Interviewer: The target is an NPCBM/NEW2 domain-containing protein from an unclassified Kitasatospora, possibly just one domain of it: MVTPTPSVPVPPVEPTPSVPPVTPPPTPTDFWLDQLPFGGGERRDTPAGPVIRRGDPVVQRPAVRMRGALYRHALSVGVPSRVKVDLNRSCSSFEAVAGLDDLGAGGGPVVFSVEGGDGRTLWRSQRIGPWDRPVPVRADLAGQTSIRLVVTPAPGSWSLIDVADWADARFTCA

The starting design is a 65-residue minibinder: MTTEEKIEEFKKFSPKTQEQIKLGYLLRGGSAEDLDKIDSNNISGSRSQKRFAKFLKKVFKELKK

Backbone model:
């Protein structure tokens, strides 16, 4: 509440442009895919960051193995899979390591992709079989409000227990 | 096989195979609560046992050579 000043004039002080301190840009924050909350049908409150939309079944796993190597922060999915993530923030990137989980029965090959909310492909892998190294994922998310994490089977045999992983998976958001 | 017989066969698998099958169940929409109840040896014929046994029927068929 500003108290009016009865006397005027105030001298023309150009305040030393006490330059408002240049506000530093917000520090980017990583949101780990295996720690995201699940949302279903929008709630009244907008979440503060990315949420996994309920739909295709997923399992968040703190550790997985792909070709014998250990990876952290994983979302395990079946094949095929389309998982929607509502970002709820300005995000610059999604990064992960994608591959077939060693607990699978040797299915595949598959293709991993990241789609924008408009359905445009933001990133896509080559065909990945069970003996292939998992591949780095890097998708530019500028301007996106949601994305989909997609695993598509290529021709080949599949099992009810085959598993694909998005590991070391995180969103970098403002 | 009965529900109970399928659960007994499942429990004979190695721990790794049991983990594979449980993960498959979850990834096809099975609930973790069902698996907790299977592990706790709940009353025969429970809904959790029946749902998991239905999945096991498909797995056993797939594992036959």
């Amino acid at each position: 509440m500003v108290t009016p000043t009865p006397s005027v004039p105030v001298p023309p002080v150009e305040p030393t442009p006490s330059v408002p301190p240049v506000t530093p840009p917000p520090t980017p924050t990583d949101f780990w895919l295996d720690q995201l909350p699940f949302g279903g049908g929008e709630r009244r409150d907008t979440p503060a960051g990315p949420v996994i939309r309920r739909g295709d079944p997923v399992v968040q796993r703190p550790a997985v193995r792909m070709r014998g190597a250990l990876y952290r922060h994983a979302l395990s999915v079946g094949v095929p899979s389309r998982v929607k993530v509502d970002l709820n923030r300005s995000c610059s990137s999604f990064e992960a390591v994608a591959g077939l989980d060693d607990l699978g029965a040797g299915g595949g090959p598959v293709v991993f992709s990241v789609e924008g909310g408009d359905g445009r492909t933001l990133w896509r892998s080559q065909r990945i079989g069970p003996w292939d190294r998992p591949v780095p994922v890097r998708a530019d998310l500028a301007g996106q409000t949601s994305i989909r994490l997609v695993v598509t089977p290529a021709p080949g045999s599949w099992s009810l227990i085959d598993v694909a992983d998005w590991a070391d998976a995180r969103f970098t958001c403002a | 096989m009965t529900t109970e017989e399928k659960i007994e066969e499942f429990k004979k698998f190695s721990p790794k195979t049991q983990e594979q099958i449980k993960l498959g169940y979850l990834l096809r929409g099975g609930s973790a609560e069902d698996l907790d109840k299977i592990d706790s040896n709940n009353i025969s014929g429970s809904r959790s046992q029946k749902r998991f046994a239905k999945f096991l029927k498909k797995v056993f068929k797939e594992l036959k050579k």

Where do they meet?

Designer: The binder's helix 2 lies across the target's Val59, Leu103, Val163 and neighboring residues, while helix 4 meets the target loop carrying Ser159 and Leu160. The contacts are mostly hydrophobic, with hydrogen bonds from the binder's Gln20 and Glu62. All structures and outcomes here are model predictions, untested by experiment. Each design is compared with the baseline, the best one so far.

Interviewer: The first design makes I21T and L23R in helix 2. Ile21 grazes the target's Ile161, and Leu23 rests on its Val59 and Val163. What happens?

Designer: It is predicted to bind far worse, and no reliable pose emerges. A charged arginine probably suits those valines poorly, though the threonine may share the blame.

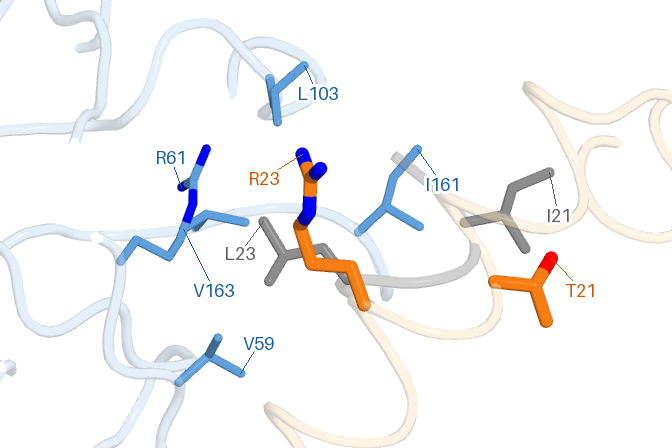
L23R and I21T, overlaid on the earlier pose near the target's Val59, Ile161 and Val163, with old side chains gray, new ones orange and target residues blue. Each close-up shows one of several predicted models, with close polar atoms joined by dashes; the text follows the consensus of the predictions, so the two can differ.

Interviewer: What about K58L, in helix 4, where the lysine lies against the target's Leu160?

Designer: That is predicted to improve binding, and it becomes the baseline. The leucine only brushes Leu160, so tighter packing doesn't explain it. Removing a charge beside a hydrophobic residue may help.

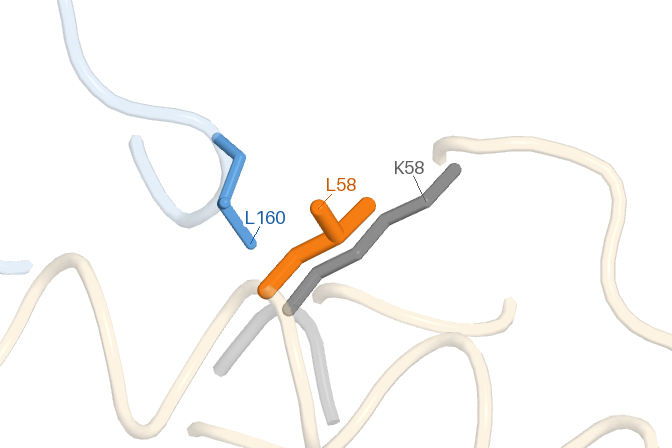
K58L beside the target's Leu160.

Interviewer: Next come K16N and L58A. Lys16, in helix 2, contacts the target's Leu103, and Leu58 brushes its Leu160.

Designer: The score is essentially level, so neither is kept. Both new residues make only glancing contact with those leucines. Position 58 seems not to need a large side chain.

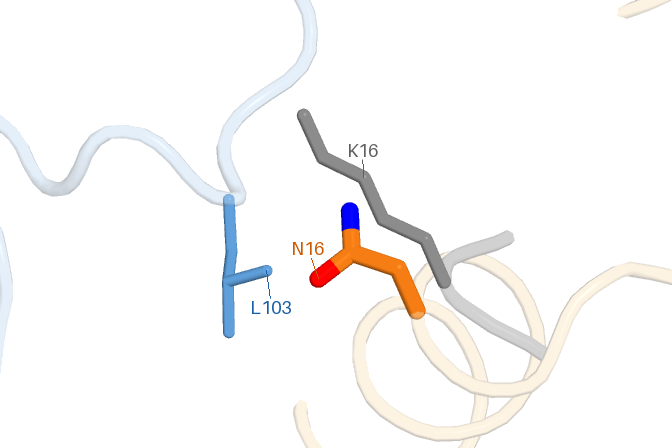
K16N beside the target's Leu103.

Interviewer: And E19Q, L23A and E62Q together? Glu19 leans on the target's Leu103, Leu23 covers its Val59, Arg61 and Val163, and Glu62 hydrogen-bonds to its Ser159 and touches Leu160.

Designer: This is expected to be a much weaker binder, with no dependable placement. Alanine would leave hydrophobic surface uncovered, but two charges also disappear, so the cause can't be singled out.

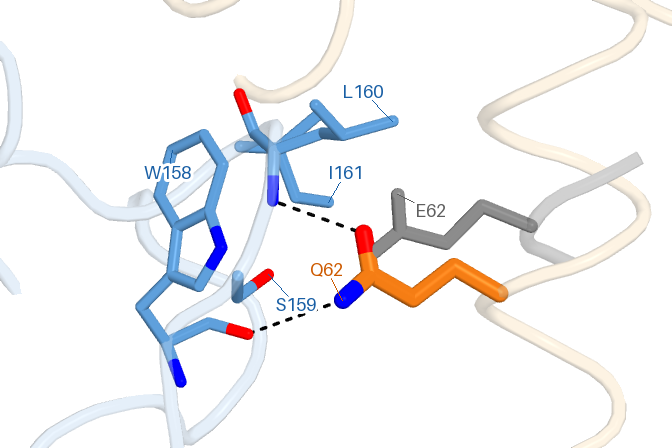
E62Q near the target's Ser159 and Leu160.

Interviewer: How do L26S and G29S fare? Leu26 sits on the target's Val59, and Gly29, in the loop after helix 2, skims its Pro57.

Designer: The design is far inferior by the score, and its pose is uncertain. Serine may be too small and polar to cover Val59, or the loop may need glycine's flexibility.

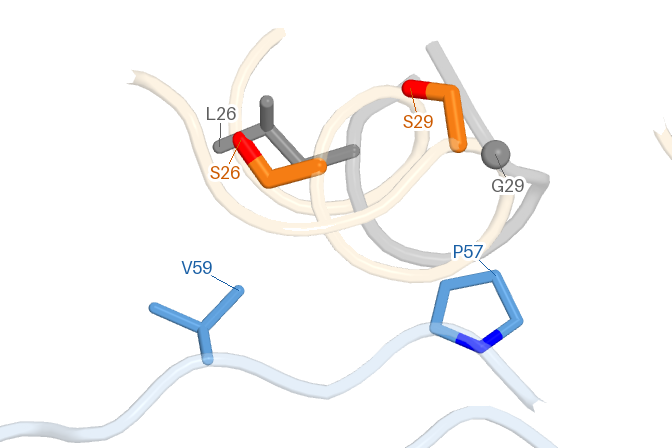
L26S and G29S near the target's Pro57 and Val59.

Interviewer: Now K16Y with L58A. Again, Lys16 contacts the target's Leu103 and Leu58 brushes its Leu160.

Designer: This design is predicted to bind better, and both mutations enter the baseline. Tyr16 lies against Leu103 and hydrogen-bonds to the backbone of the target's Asp102, while Ala58 still brushes Leu160. The earlier design with Asn16 also has Ala58, so the difference points to tyrosine, which offers both a ring for packing and a hydroxyl for bonding.

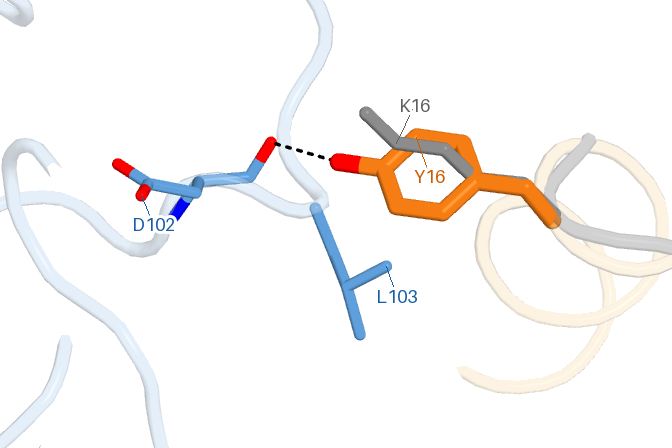
K16Y beside the target's Asp102 and Leu103.

Interviewer: What do G24F and K50R do? Gly24, in helix 2, is just within reach of the target's Leu160 and Ile161. Lys50, in helix 4, has no lasting target contact.

Designer: They are predicted to impair binding severely and are dropped. Phe24 meets the target's Gly104, Ile161 and Val163, and Arg50 stays unengaged, but the binder shifts. Its Ile38 reaches the target's Trp158 and Leu160, and its Gln49 bonds to the backbone of Gly106. Meanwhile, the binder's Leu27 loses the target's Ser76 and Gly78, and its Phe55 leaves Leu160. Those losses may outweigh the gains, though which mutation drives the shift is unclear.

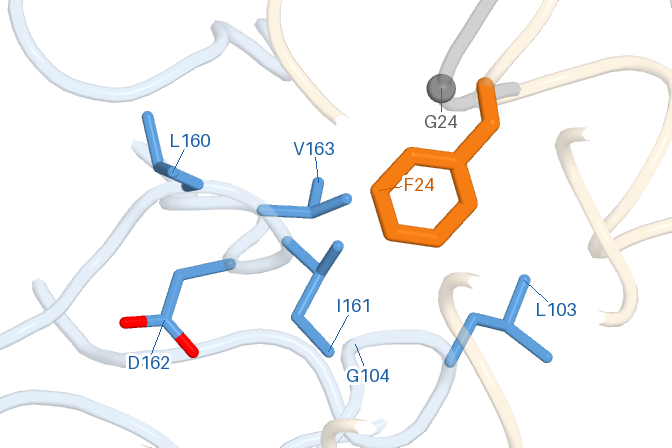
G24F near the target's Gly104, Ile161 and Val163.

Interviewer: Take I21Y alone, where the isoleucine grazes the target's Ile161.

Designer: Predicted binding hardly moves, and the baseline stands. Tyr21 rests more fully on Ile161, and the binder's own Val59 reaches the target's Leu160. Added contact evidently needn't bring a gain.

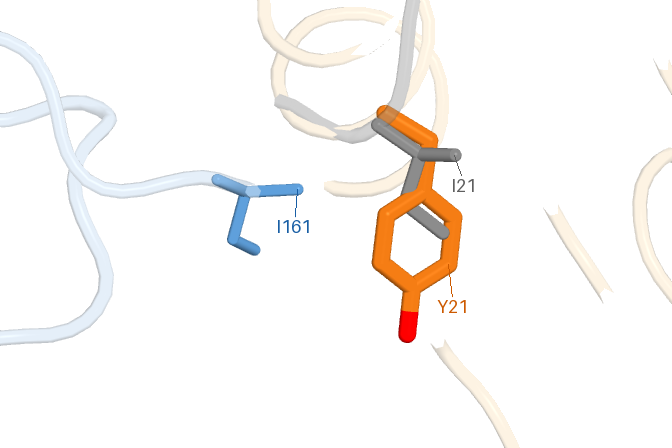
I21Y beside the target's Ile161.

Interviewer: Then L27M and F55Y. Leu27, in helix 2, nestles among the target's Val58, Val59, Ser76, Val77, Gly78 and Val163. Phe55, in helix 4, lies on its Leu160.

Designer: A much weaker binder is expected, and it has no convincing pose. Both mutations look mild, but the site may need leucine's branched shape, or it may not accommodate the added hydroxyl at 55.

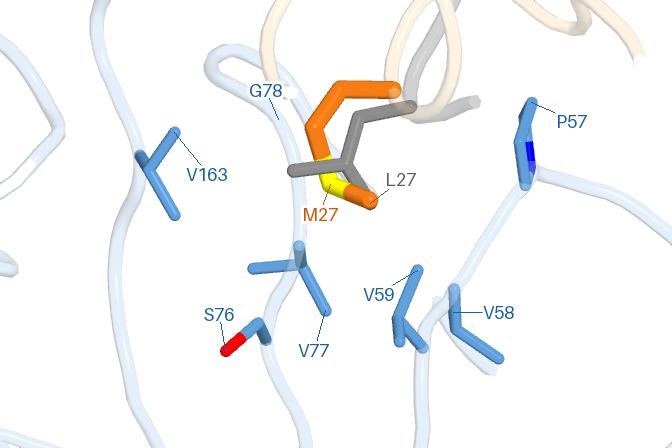
L27M among the target's Val58, Val59, Ser76, Val77, Gly78 and Val163.

Interviewer: What of R28N, G29A and E62D? Arg28 lies along the target's Leu160, Gly29 skims its Pro57, and Glu62 bonds to its Ser159 and the Leu160 backbone.

Designer: By the score this is greatly inferior, with no trustworthy pose. Asparagine and aspartate may be too short to reach their partners, and alanine may strain the loop. These effects can't be separated.

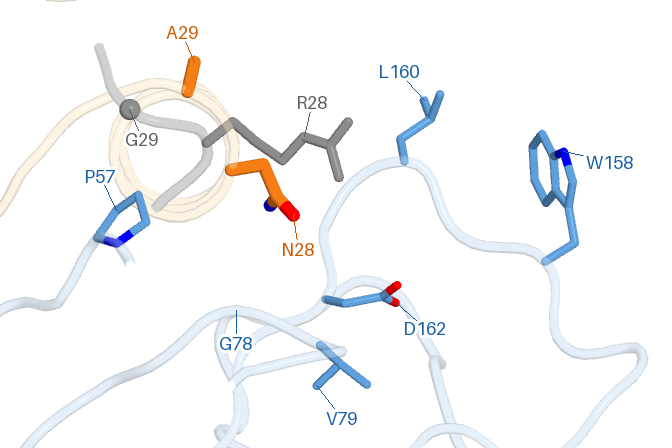
R28N and G29A near the target's Pro57, Val79 and Leu160.

Interviewer: Another design combines E19D, L23V and A58S. Glu19 touches the target's Leu103, Leu23 spans its Val59, Arg61, Leu103 and Val163, and Ala58 brushes its Leu160.

Designer: It is predicted to bind much worse. Asp19 and Ser58 lose steady contact, and Val23 keeps only Leu103. The binder's Leu27 also lets go of the target's Gly78, and its Glu62 of Ser159. Shortening the helix 2 side chains plausibly loosens the whole interface, although the serine could contribute.

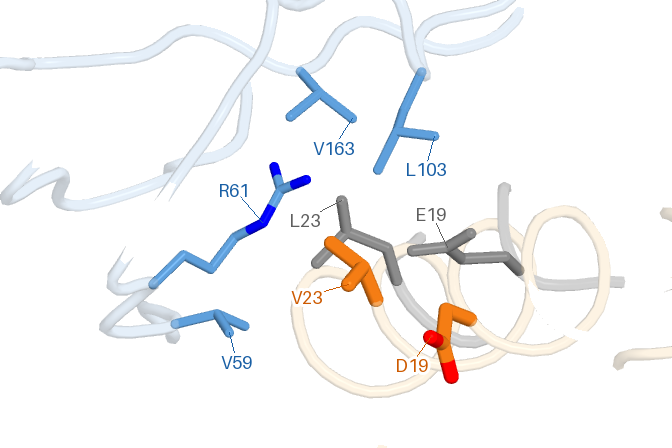
L23V and E19D near the target's Val59, Arg61, Leu103 and Val163.

Interviewer: How about Y16W? The tyrosine rests on the target's Leu103 and bonds to its Asp102 backbone.

Designer: That is predicted to impair binding, so tyrosine stays. Trp16 touches both residues but lacks the hydrogen bond. The binder's Arg28 gains one to the backbone of the target's Val79, apparently without compensating. Tyrosine's hydroxyl seems more useful than a bigger ring.

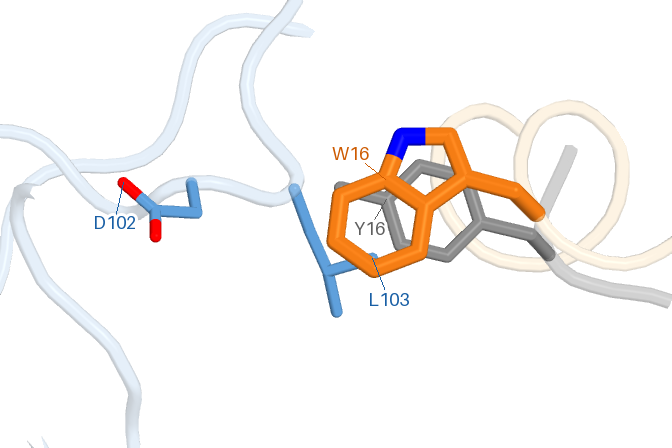
Y16W beside the target's Asp102 and Leu103.

Interviewer: And E19P, replacing the glutamate that leans on the target's Leu103?

Designer: The result is far inferior by the score. Pro19 makes no persistent target contact, and proline, lacking a backbone NH, may also distort helix 2.

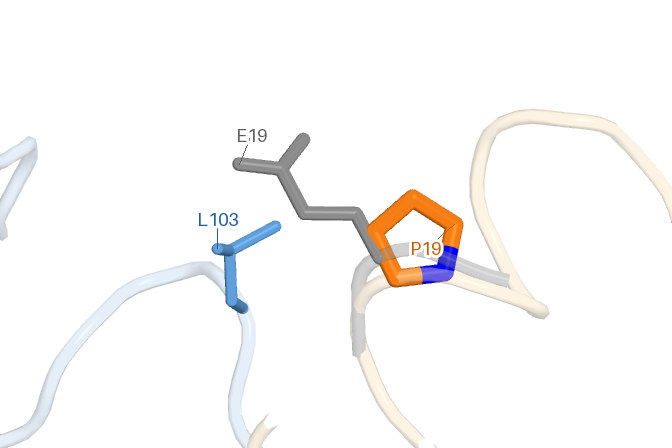
E19P near the target's Leu103.

Interviewer: What if that same glutamate beside Leu103 undergoes E19W?

Designer: Expect a far weaker binder, without a settled pose. Tryptophan may be too bulky, and losing the negative charge could matter with the target's Arg61 nearby. Charge alone may not suffice, since the design with Asp19 also fares badly, albeit with other mutations.

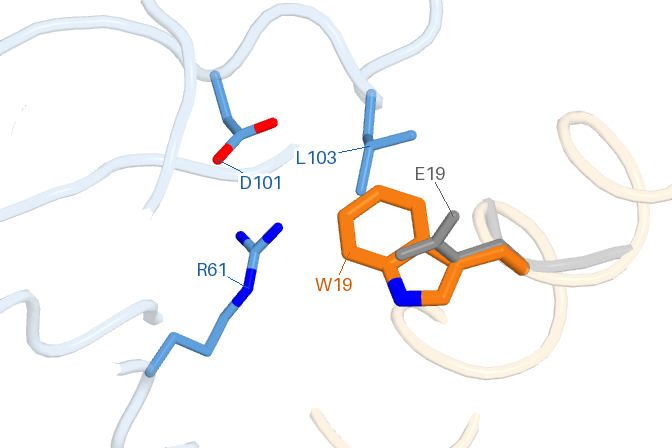
E19W, overlaid on the earlier pose, near the target's Arg61, Asp101 and Leu103.

Interviewer: Next is G24A, at the glycine just reaching the target's Leu160 and Ile161.

Designer: It is predicted to bind about as well as the baseline and isn't kept. Ala24 touches Ile161, so a methyl group fits, but it probably buries too little to matter.

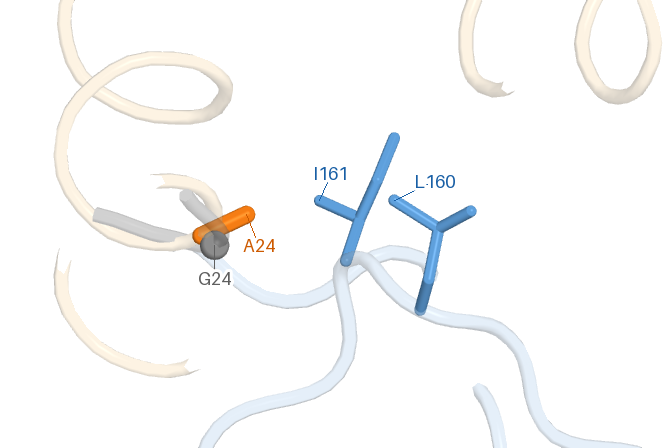
G24A near the target's Leu160 and Ile161.

Interviewer: Now K11Y, G24F and L56V. Gly24 has those same faint contacts, while Lys11 in helix 1 and Leu56 in helix 4 have no steady ones.

Designer: This design is superior by the score, and all three mutations join the baseline. Phe24 fits against the target's Leu103, Gly104, Ile161 and Val163, while Tyr11 and Val56 stay off the target. The binder's Val59 gains the target's Leu160, and its Glu62 gives up the bond to the Leu160 backbone while gaining contact with Ile161. The ring plausibly fills a hydrophobic gap. Yet G24F with K50R fares badly, so the accompanying mutations matter, and phenylalanine can't take sole credit.

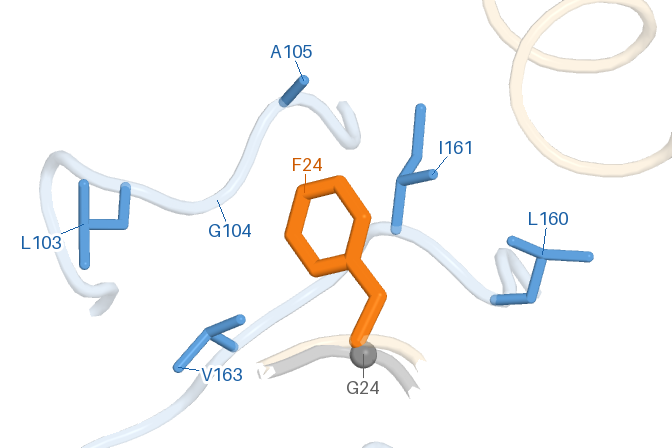
G24F among the target's Leu103, Gly104, Ile161 and Val163.

Interviewer: What follows from Y16N, L23M and L63F? Tyr16 engages the target's Asp102 and Leu103, Leu23 spans its Val59, Arg61, Leu103 and Val163, and Leu63, in helix 4, touches its Ile161.

Designer: Binding is predicted to be worse. Met23 keeps leucine's partners and Phe63 adds the target's Ala105, but Asn16 loses the hydrogen bond and only grazes Leu103. The binder's Phe24 also slips off Leu103, and its Glu62 loses the Ser159 bond while regaining Leu160. Losing tyrosine is a likely cost, consistent with the other designs at 16, though it isn't isolated here.

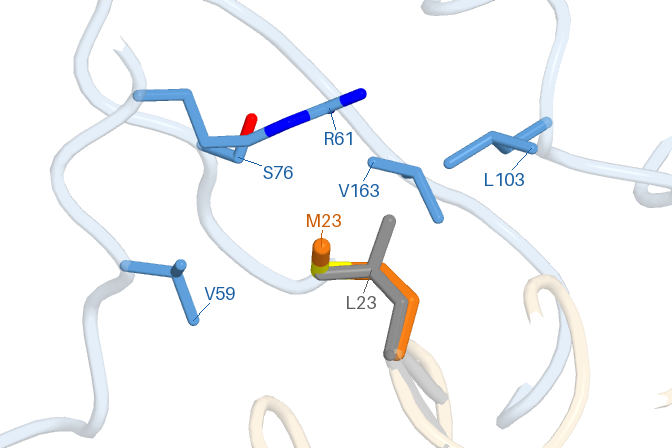
L23M near the target's Val59, Arg61, Leu103 and Val163.

Interviewer: Consider E19M, L26M and L27H. Glu19 meets the target's Leu103, Leu26 its Val59, and Leu27 the patch around its Val58, Val77 and Val163.

Designer: Together they are predicted to impair binding greatly, leaving no credible pose. Polar histidine seems a poor match for that patch, but other designs altering 19 or 26 also suffer, so any of the three could contribute.

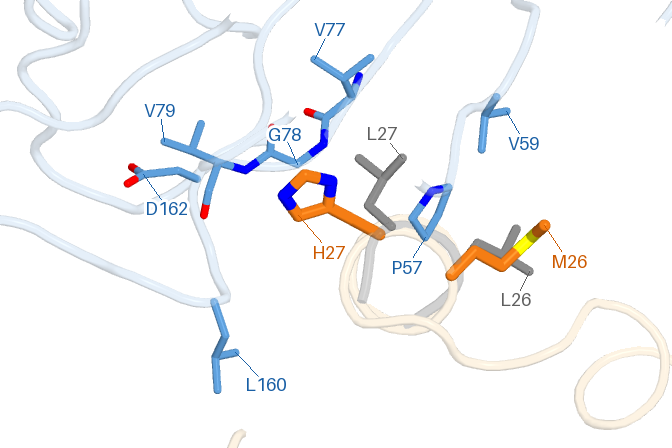
L27H and L26M, overlaid on the earlier pose, near the target's Val59, Val77 and Gly78.

Interviewer: And I43V with R47P? Ile43 is in a loop and Arg47 in helix 4, neither in steady contact with the target.

Designer: The score shows no real change, so the baseline holds. Both new residues stay clear of the target, which probably explains it, although the binder's Glu62 picks up contact with the target's Leu160.

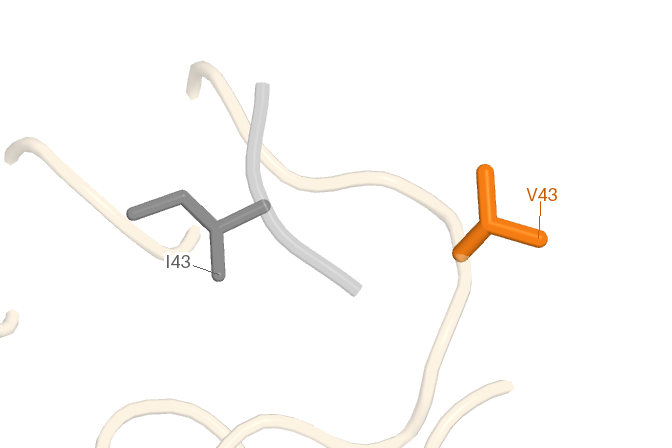
I43V, with the old binder overlaid on the new pose and no target residue near enough to draw.

Interviewer: Which design is best overall?

Designer: The one carrying K11Y, K16Y, G24F, L56V and K58A relative to the start. It is predicted to bind far better than the starting design, with a confidently modelled interface: MTTEEKIEEFYKFSPYTQEQIKLFYLLRGGSAEDLDKIDSNNISGSRSQKRFAKFVKAVFKELKK

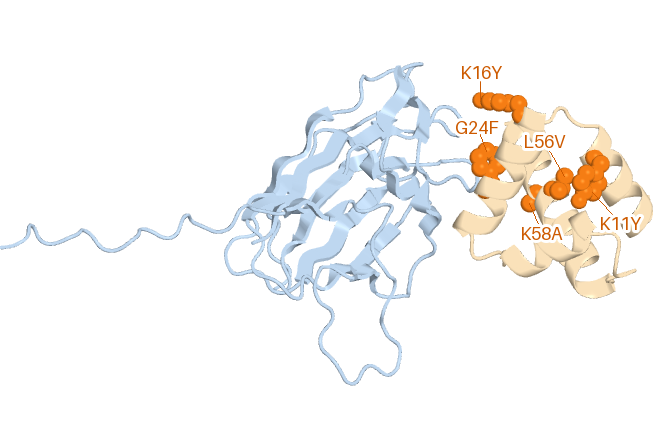
The final complex, with the target pale blue, the binder pale orange and side chains that differ from the start as orange spheres.

Interviewer: So what does this target want from a binder?

Designer: The predictions favor a hydrophobic face on helix 2, with leucines at 23, 26 and 27 covering the target's surface around Val59 and Val163. Phe24 can extend that face toward the target's Leu103 and Ile161, depending on the accompanying mutations. Around the target's Asp102 and Leu103, they favor Tyr16 for packing and a backbone hydrogen bond, Glu19 for packing, and Gln20, which is never varied, for its bond to the Leu103 backbone.

On the other side, the best design sets Arg28, Phe55, Val59 and Leu63 against the target's Leu160 and Ile161, with Arg28 bonding to the target's Val79 backbone and Glu62 to its Ser159. Leucine or alanine at 58 appears preferable to lysine.

The predictions argue against proline or tryptophan at 19 and tryptophan at 16. They also discourage shorter or polar replacements for the helix 2 leucines, and changes to Gly29 or Glu62, though that evidence comes from combined mutations and is less certain for any one position.